Researcher: The target is the 3'-5' exonuclease domain of ribonuclease D: IQWIRDDASLAQQCREWRTQPYLALDTEFMRVDTFYPAAGLVQVGDGRREWLIDPLLVRDWGPFAELLEDPRVVKVLHACSEDLEVFLRLTGSLPVPLFDTQLAAAYLGMAHSMGYSKLVKEVLDIDLPKDETRSDWLQRPLTEMQMRYAADDVQHLAQVYLALDARLS

The starting binder is a nanobody, numbered sequentially rather than by an antibody scheme: QLQLVESGGGLVQAGGSMRLSCAASGSVLYYLMGWHRQAPGKQRELVAAILVDFTYYDDSVKGRFTISRDNTKNTVYLQMNSLKVEDTAVYYCARLRLRSPAGNYWGQGTQVTVSS

This is the structural model for those sequences.
Amino acid sequence: IQWIRDDASLAQQCREWRTQPYLALDTEFMRVDTFYPAAGLVQVGDGRREWLIDPLLVRDWGPFAELLEDPRVVKVLHACSEDLEVFLRLTGSLPVPLFDTQLAAAYLGMAHSMGYSKLVKEVLDIDLPKDETRSDWLQRPLTEMQMRYAADDVQHLAQVYLALDARLS
Amino acid sequence: QLQLVESGGGLVQAGGSMRLSCAASGSVLYYLMGWHRQAPGKQRELVAAILVDFTYYDDSVKGRFTISRDNTKNTVYLQMNSLKVEDTAVYYCARLRLRSPAGNYWGQGTQVTVSS
Repeated sequence: IQWIRDDASLAQQCREWRTQPYLALDTEFMRVDTFYPAAGLVQVGDGRREWLIDPLLVRDWGPFAELLEDPRVVKVLHACSEDLEVFLRLTGSLPVPLFDTQLAAAYLGMAHSMGYSKLVKEVLDIDLPKDETRSDWLQRPLTEMQMRYAADDVQHLAQVYLALDARLS
Repeated sequence: QLQLVESGGGLVQAGGSMRLSCAASGSVLYYLMGWHRQAPGKQRELVAAILVDFTYYDDSVKGRFTISRDNTKNTVYLQMNSLKVEDTAVYYCARLRLRSPAGNYWGQGTQVTVSS
């Protein structure tokens, strides 16, 4: 797991990410008395490595916003509606081109609105550990369990993308 | 090269409804698709946008206009209800880049005229 906790590191890493054909993305957030989600974590995976970006410490999201709109990089998400709100709030941009694995699975004739763990099990035959979705993602430091959960989410998402995309072509 | 072709425009009385269609030569599901409008003498302005299930509407049309898509037909729609004379414009379908508008793909536009 690689942490990104400052603007310079994010800018540098975004230059490397823009050379990739796809990136798996995920977010963790809290809705604390607001109509906008408060971002607690942004996760990026390339199928081999995972990065965690701390939105409490990064101030300049410009390079990441450019990555989000880079037409050469497919942004892969699962059931992305809330993630899109987070990205719009953080960066002023949205991930395009986008591949949503929940929608792709439904198109391929799998169950509609499949949860992520079920999809990973059906496509990869991997049993994911318990969900941390109700944990406090704004606390610092994050626990080891929170960090492992967040990194694991993008690790498998890239692999699911490759399997589903191959079946759609 | 992506091609976008709008249809469904025309003349309508104030308070009426109209649906615009935008047929795309490629997939619309995984891209930010939207409708802009340009009234005479004014700048082109974003009216509505859609990405997967995420939608955006300009405040002037919120509650009256609905953007949607049919992925099997590669088509984006704009349902316009409770039309006002101020909605009179040429409406353009686009595949959008929010931070790099020069990279947008545009249709040729369809005229909507709302009479009092």

Where does it sit?

Modeller: Its CDR1 and CDR2 loops cover a largely hydrophobic patch, including target Leu84, Leu88, Leu94, Pro97 and Leu98, while CDR3 reaches Glu69 on a target helix. All structures and binding effects here are computed predictions, not measurements.

Researcher: Does methionine in place of Tyr30 make the nanobody a weaker binder?

Modeller: No, a far stronger one by prediction, and it becomes the current lead. This CDR1 position keeps its backbone hydrogen bond to target Leu98, but trades contact with target Phe99 for Val74 and Pro97. A flexible, nonpolar side chain probably fits among these strands better than a rigid ring.

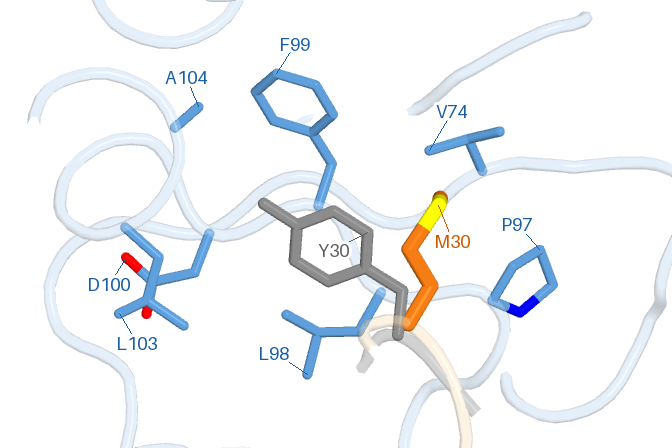
Methionine (orange) in place of binder Tyr30 (gray), with target residues in blue, including Val74, Pro97, Leu98 and Phe99. Dashes in these pictures mark polar contacts in a single prediction; the text follows the consensus of the predictions, so the two can differ.

Researcher: Does binding get worse or better with leucine in place of Tyr56 and asparagine in place of Ser100?

Modeller: Better, the predictions say, and both are carried forward. In CDR2, Leu56 meets target Leu88, where tyrosine had no lasting contact. In CDR3, Asn100 hydrogen-bonds to target Glu69, which serine only grazed. Either mutation could be responsible.

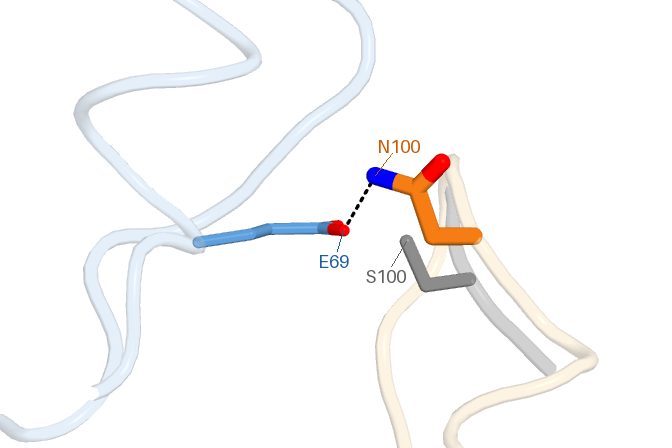
Asparagine in place of binder Ser100, with target Glu69.

Researcher: Does isoleucine in place of Leu29, with arginine in place of Gly103, help or hurt?

Modeller: Neither, as modelled, so the current lead stays. Ile29 in CDR1 touches target Tyr107 as well as Leu103, but binder position 103 finds no steady partner either way. Elsewhere, binder Arg99 gains a salt bridge to target Glu66 while binder Asn100 loses its backbone hydrogen bond to target Glu69, perhaps an even trade.

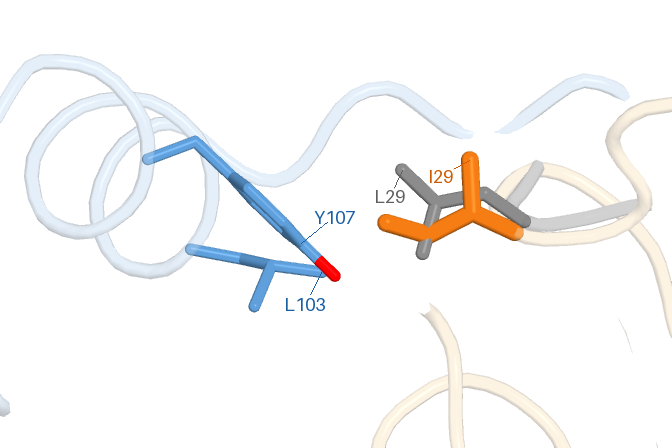
Isoleucine in place of binder Leu29, with target Leu103 and Tyr107.

Researcher: Do phenylalanine in place of Val52 and valine in place of Arg99 reduce affinity?

Modeller: No, they leave predicted affinity about as it is, and neither is kept. Position 52 in CDR2 exchanges target Cys80 for target Leu98, Asp100 and Leu103, while binder Leu51 loses target Leu94. Val99 retains the backbone hydrogen bond to target Glu69. The contacts seem rearranged rather than improved.

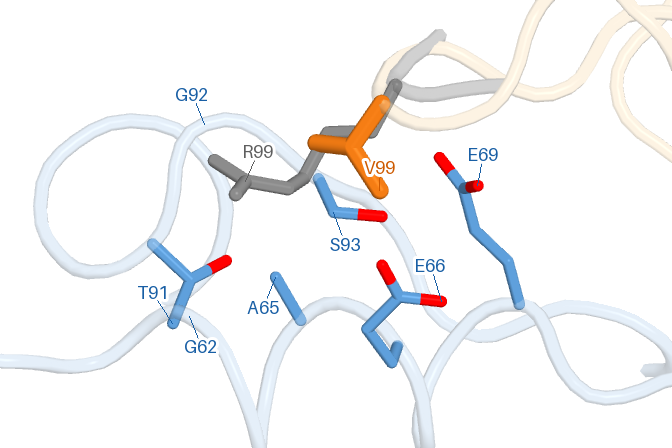
Valine in place of binder Arg99, with target Ala65, Glu66 and Glu69.

Researcher: Does asparagine in place of Arg99 weaken binding?

Modeller: No, computed binding is essentially unchanged, and arginine stays. Both residues rest against target Ala65 and bond to target Glu69 through their backbone, which suggests the positive charge is dispensable.

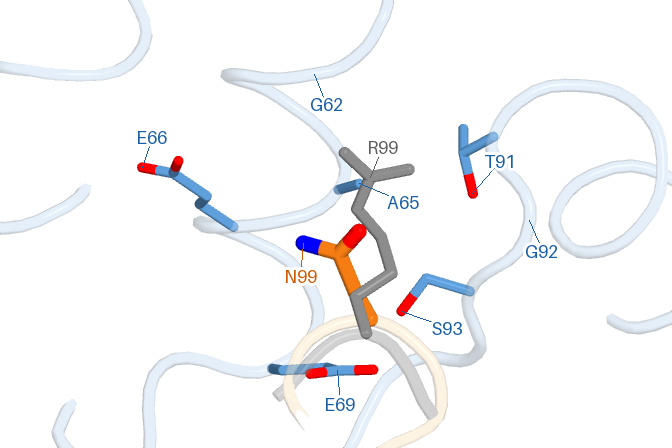
Asparagine in place of binder Arg99, with target Ala65 and Glu69.

Researcher: Is binding worse or better with tyrosine in place of Met30 and asparagine in place of Arg97?

Modeller: Far worse, by prediction, so both are discarded. Tyr30 regains target Phe99 but gives up Val74 and Pro97. In CDR3, Asn97 hydrogen-bonds to target Glu69 but lacks arginine's salt bridge and packing there. Undoing the earlier methionine gain may explain much of the drop, though asparagine's share is unknown.

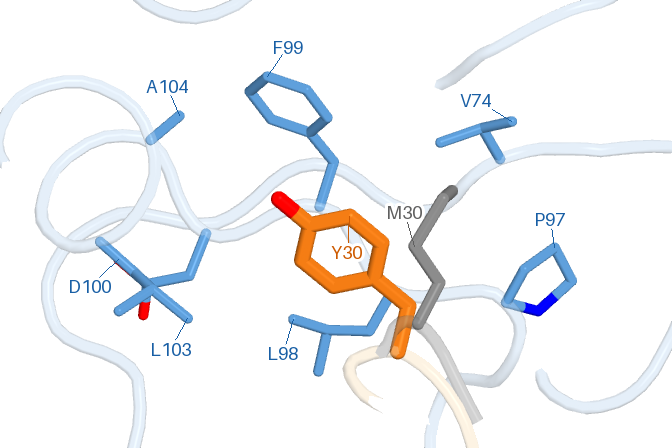
Tyrosine in place of binder Met30, with target Val74, Pro97, Leu98 and Phe99.

Researcher: Does lysine in place of Arg99 help or hurt?

Modeller: Neither is predicted, and the current lead stands. Lysine preserves the contacts with target Ala65 and Glu69 and also reaches the target loop at Gly92 and Ser93, apparently to little effect.

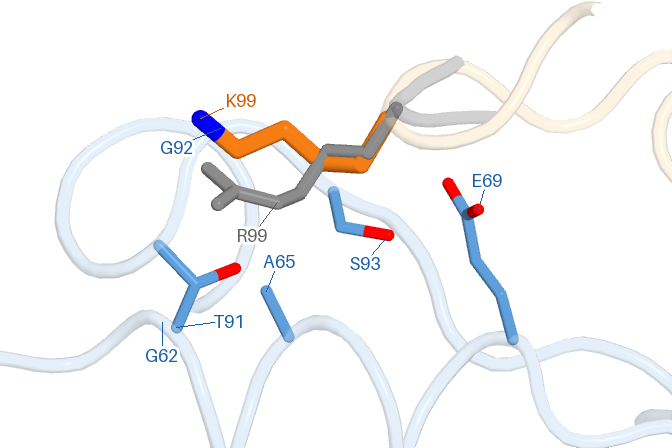
Lysine in place of binder Arg99, with target Ala65, Glu69, Gly92 and Ser93.

Researcher: Does threonine in place of Asp53 reduce affinity?

Modeller: No, expected affinity is about the same, so aspartate remains. Threonine in CDR2 forms a hydrogen bond to target Ser81, which aspartate only brushes. Such a bond may gain little because it replaces bonds to water.

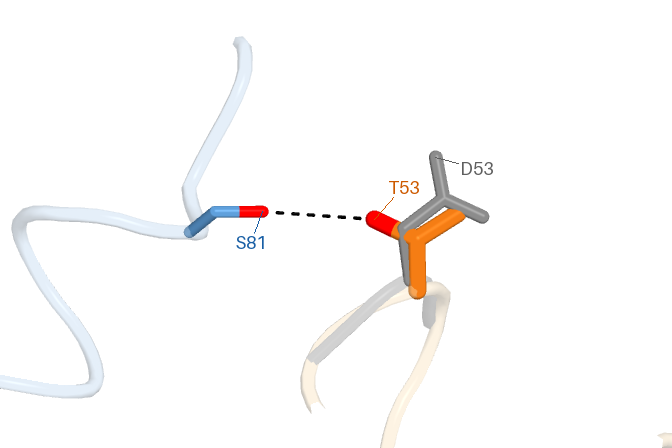
Threonine in place of binder Asp53, with target Ser81.

Researcher: Do phenylalanine in place of the binder's Leu98 and serine in place of Asn100 make it a weaker binder?

Modeller: No, modelled binding hardly moves, and neither is adopted. Phe98 swaps target Leu94 for target Leu88, one hydrophobic partner for another, and keeps its backbone bond to target Glu69. Ser100 here bonds to that glutamate as asparagine does, so asparagine may not be essential.

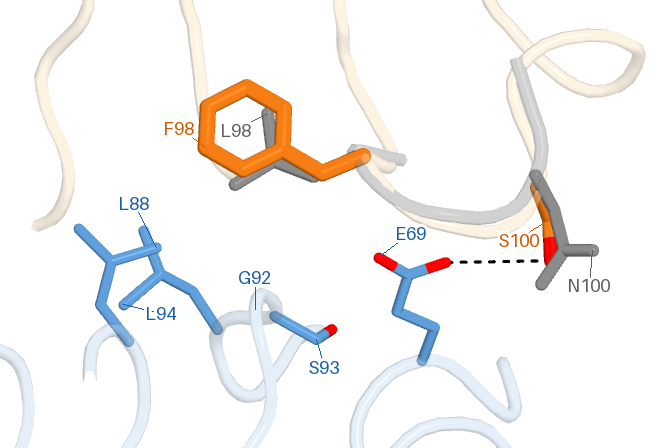
Phenylalanine in place of binder Leu98 and serine in place of Asn100, with target Glu69, Leu88 and Leu94.

Researcher: Does binding get worse or better with tyrosine in place of Phe54 and leucine in place of Arg97?

Modeller: Better, as computed, and this variant becomes the current lead. The CDR2 ring stays against the target helix at Leu84, Glu85 and Leu88, gaining Ser81 and losing the loop's Leu94. Leu97 still lies against target Glu69, but without arginine's salt bridge or hydrogen bond. These contacts do not readily explain the gain.

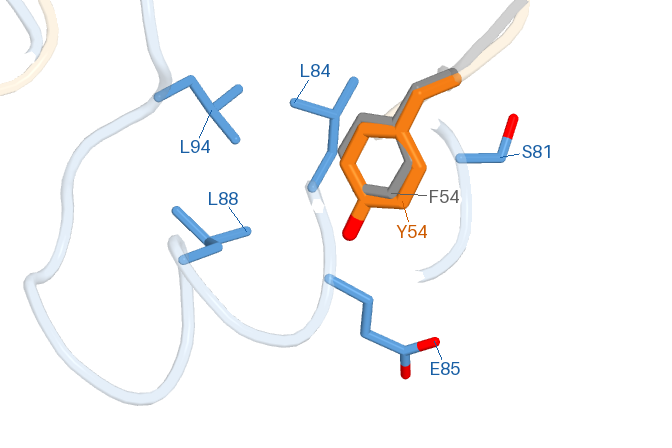
Tyrosine in place of binder Phe54, with target Ser81, Leu84, Glu85, Leu88 and Leu94.

Researcher: Does phenylalanine in place of Tyr54, on its own, help or hurt?

Modeller: Neither, by prediction, so tyrosine stays. Phenylalanine covers the same helix residues and recovers target Leu94. The hydroxyl therefore seems unimportant, which points to Leu97 as the source of the preceding gain. Perhaps leucine is less costly to shield from water than arginine.

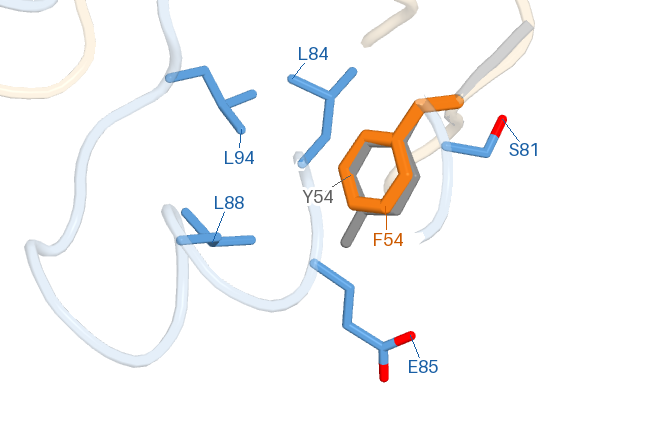
Phenylalanine in place of binder Tyr54, with target Ser81, Leu84, Glu85, Leu88 and Leu94.

Researcher: Do phenylalanine in place of Leu29 and valine in place of Arg99 reduce affinity?

Modeller: No, predicted affinity stays roughly level, and neither is carried forward. Phe29 touches target Leu103 and Tyr107, as leucine does in the current lead. Val99 loses target Gly62 and adds packing against Glu69 and Ser93, with its backbone bond intact. Both positions appear tolerant.

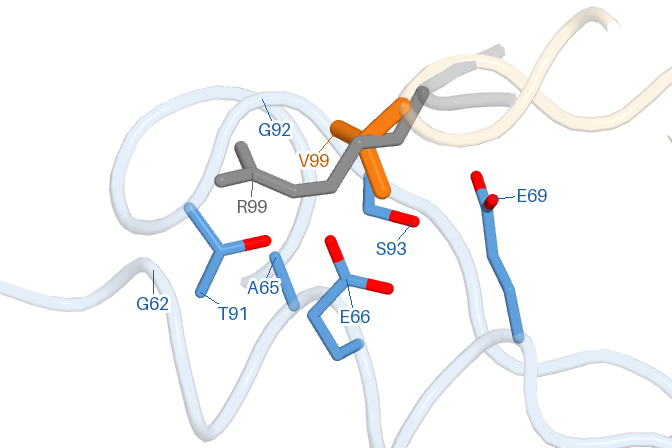
Valine in place of binder Arg99, with target Gly62, Ala65, Glu69 and Ser93.

Researcher: Do tyrosine in place of Met30 and phenylalanine in place of Tyr54 weaken binding?

Modeller: Yes, it is predicted to be weaker, so the current lead holds. Tyr30 loses target Val74, Phe54 trades target Ser81 for Leu94, and binder Leu29 parts from target Leu103. Since Phe54 alone makes little difference, Tyr30 is the likely cause. Tyrosine misses Val74 each time, although the preceding variant loses that contact without penalty, so overall fit probably matters more.

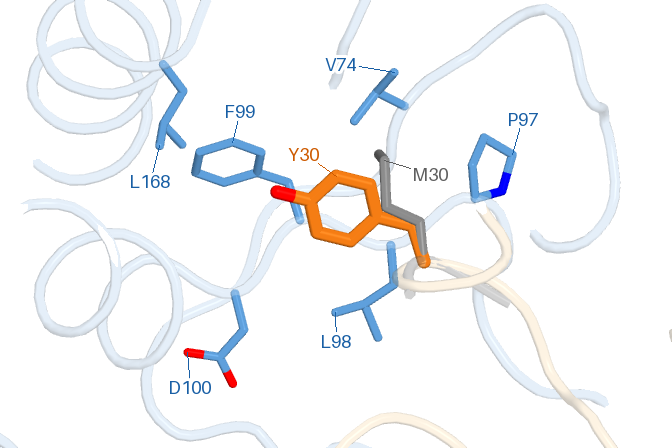
Tyrosine in place of binder Met30, with target Val74, Pro97, Leu98 and Phe99.

Researcher: Is binding worse or better with valine in place of Tyr54?

Modeller: Worse, as modelled, and tyrosine is retained. Valine still touches target Ser81 and Leu84 but no longer Glu85 or Leu88, and binder Leu56 also loses target Leu88. It seems too small to span the helix face that either aromatic ring covers.

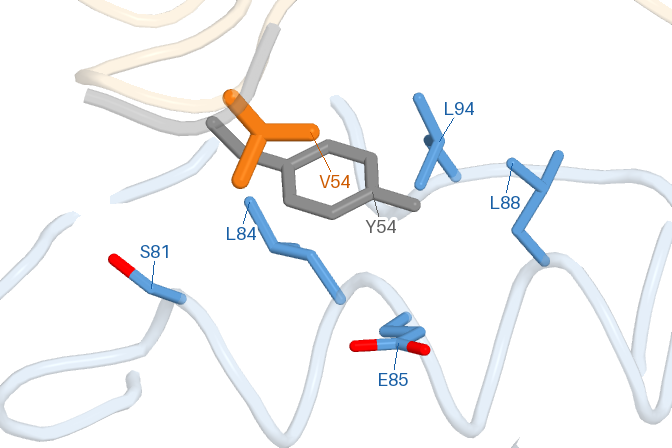
Valine in place of binder Tyr54, with target Ser81, Leu84, Glu85 and Leu88.

Researcher: Which design is best overall?

Modeller: The one carrying Met30, Tyr54, Leu56, Leu97 and Asn100. Its interface is confidently modelled, and it is predicted to bind far better than the start: QLQLVESGGGLVQAGGSMRLSCAASGSVLMYLMGWHRQAPGKQRELVAAILVDYTLYDDSVKGRFTISRDNTKNTVYLQMNSLKVEDTAVYYCARLLLRNPAGNYWGQGTQVTVSS

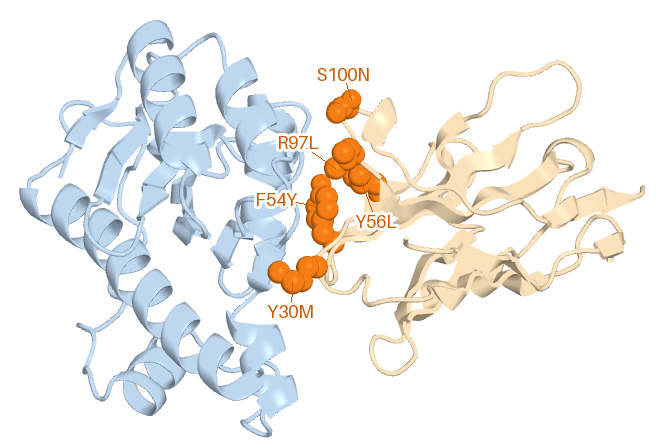
The whole final complex, with the target pale blue, the binder pale orange and side chains that differ from the start as orange spheres.

Researcher: What does this target want from a binder?

Modeller: The predictions favor hydrophobic packing around backbone hydrogen bonds. In CDR1, that means methionine at 30, lying against target Val74, Pro97, Leu98 and Phe99. In CDR2, they favor an aromatic ring at 54 across target Leu84 to Leu88. Binder Leu51 and Leu56 add to that patch, though neither is varied alone.

In CDR3, the backbone of positions 98 to 100 holds target Glu69, and leucine appears preferable to arginine at 97 despite the lost salt bridge. Binder position 99 accepts charged, polar or nonpolar side chains, and 29 accepts several hydrophobic ones. The predictions argue against tyrosine at 30, against a small residue like valine at 54, and against assuming that an added contact means tighter binding.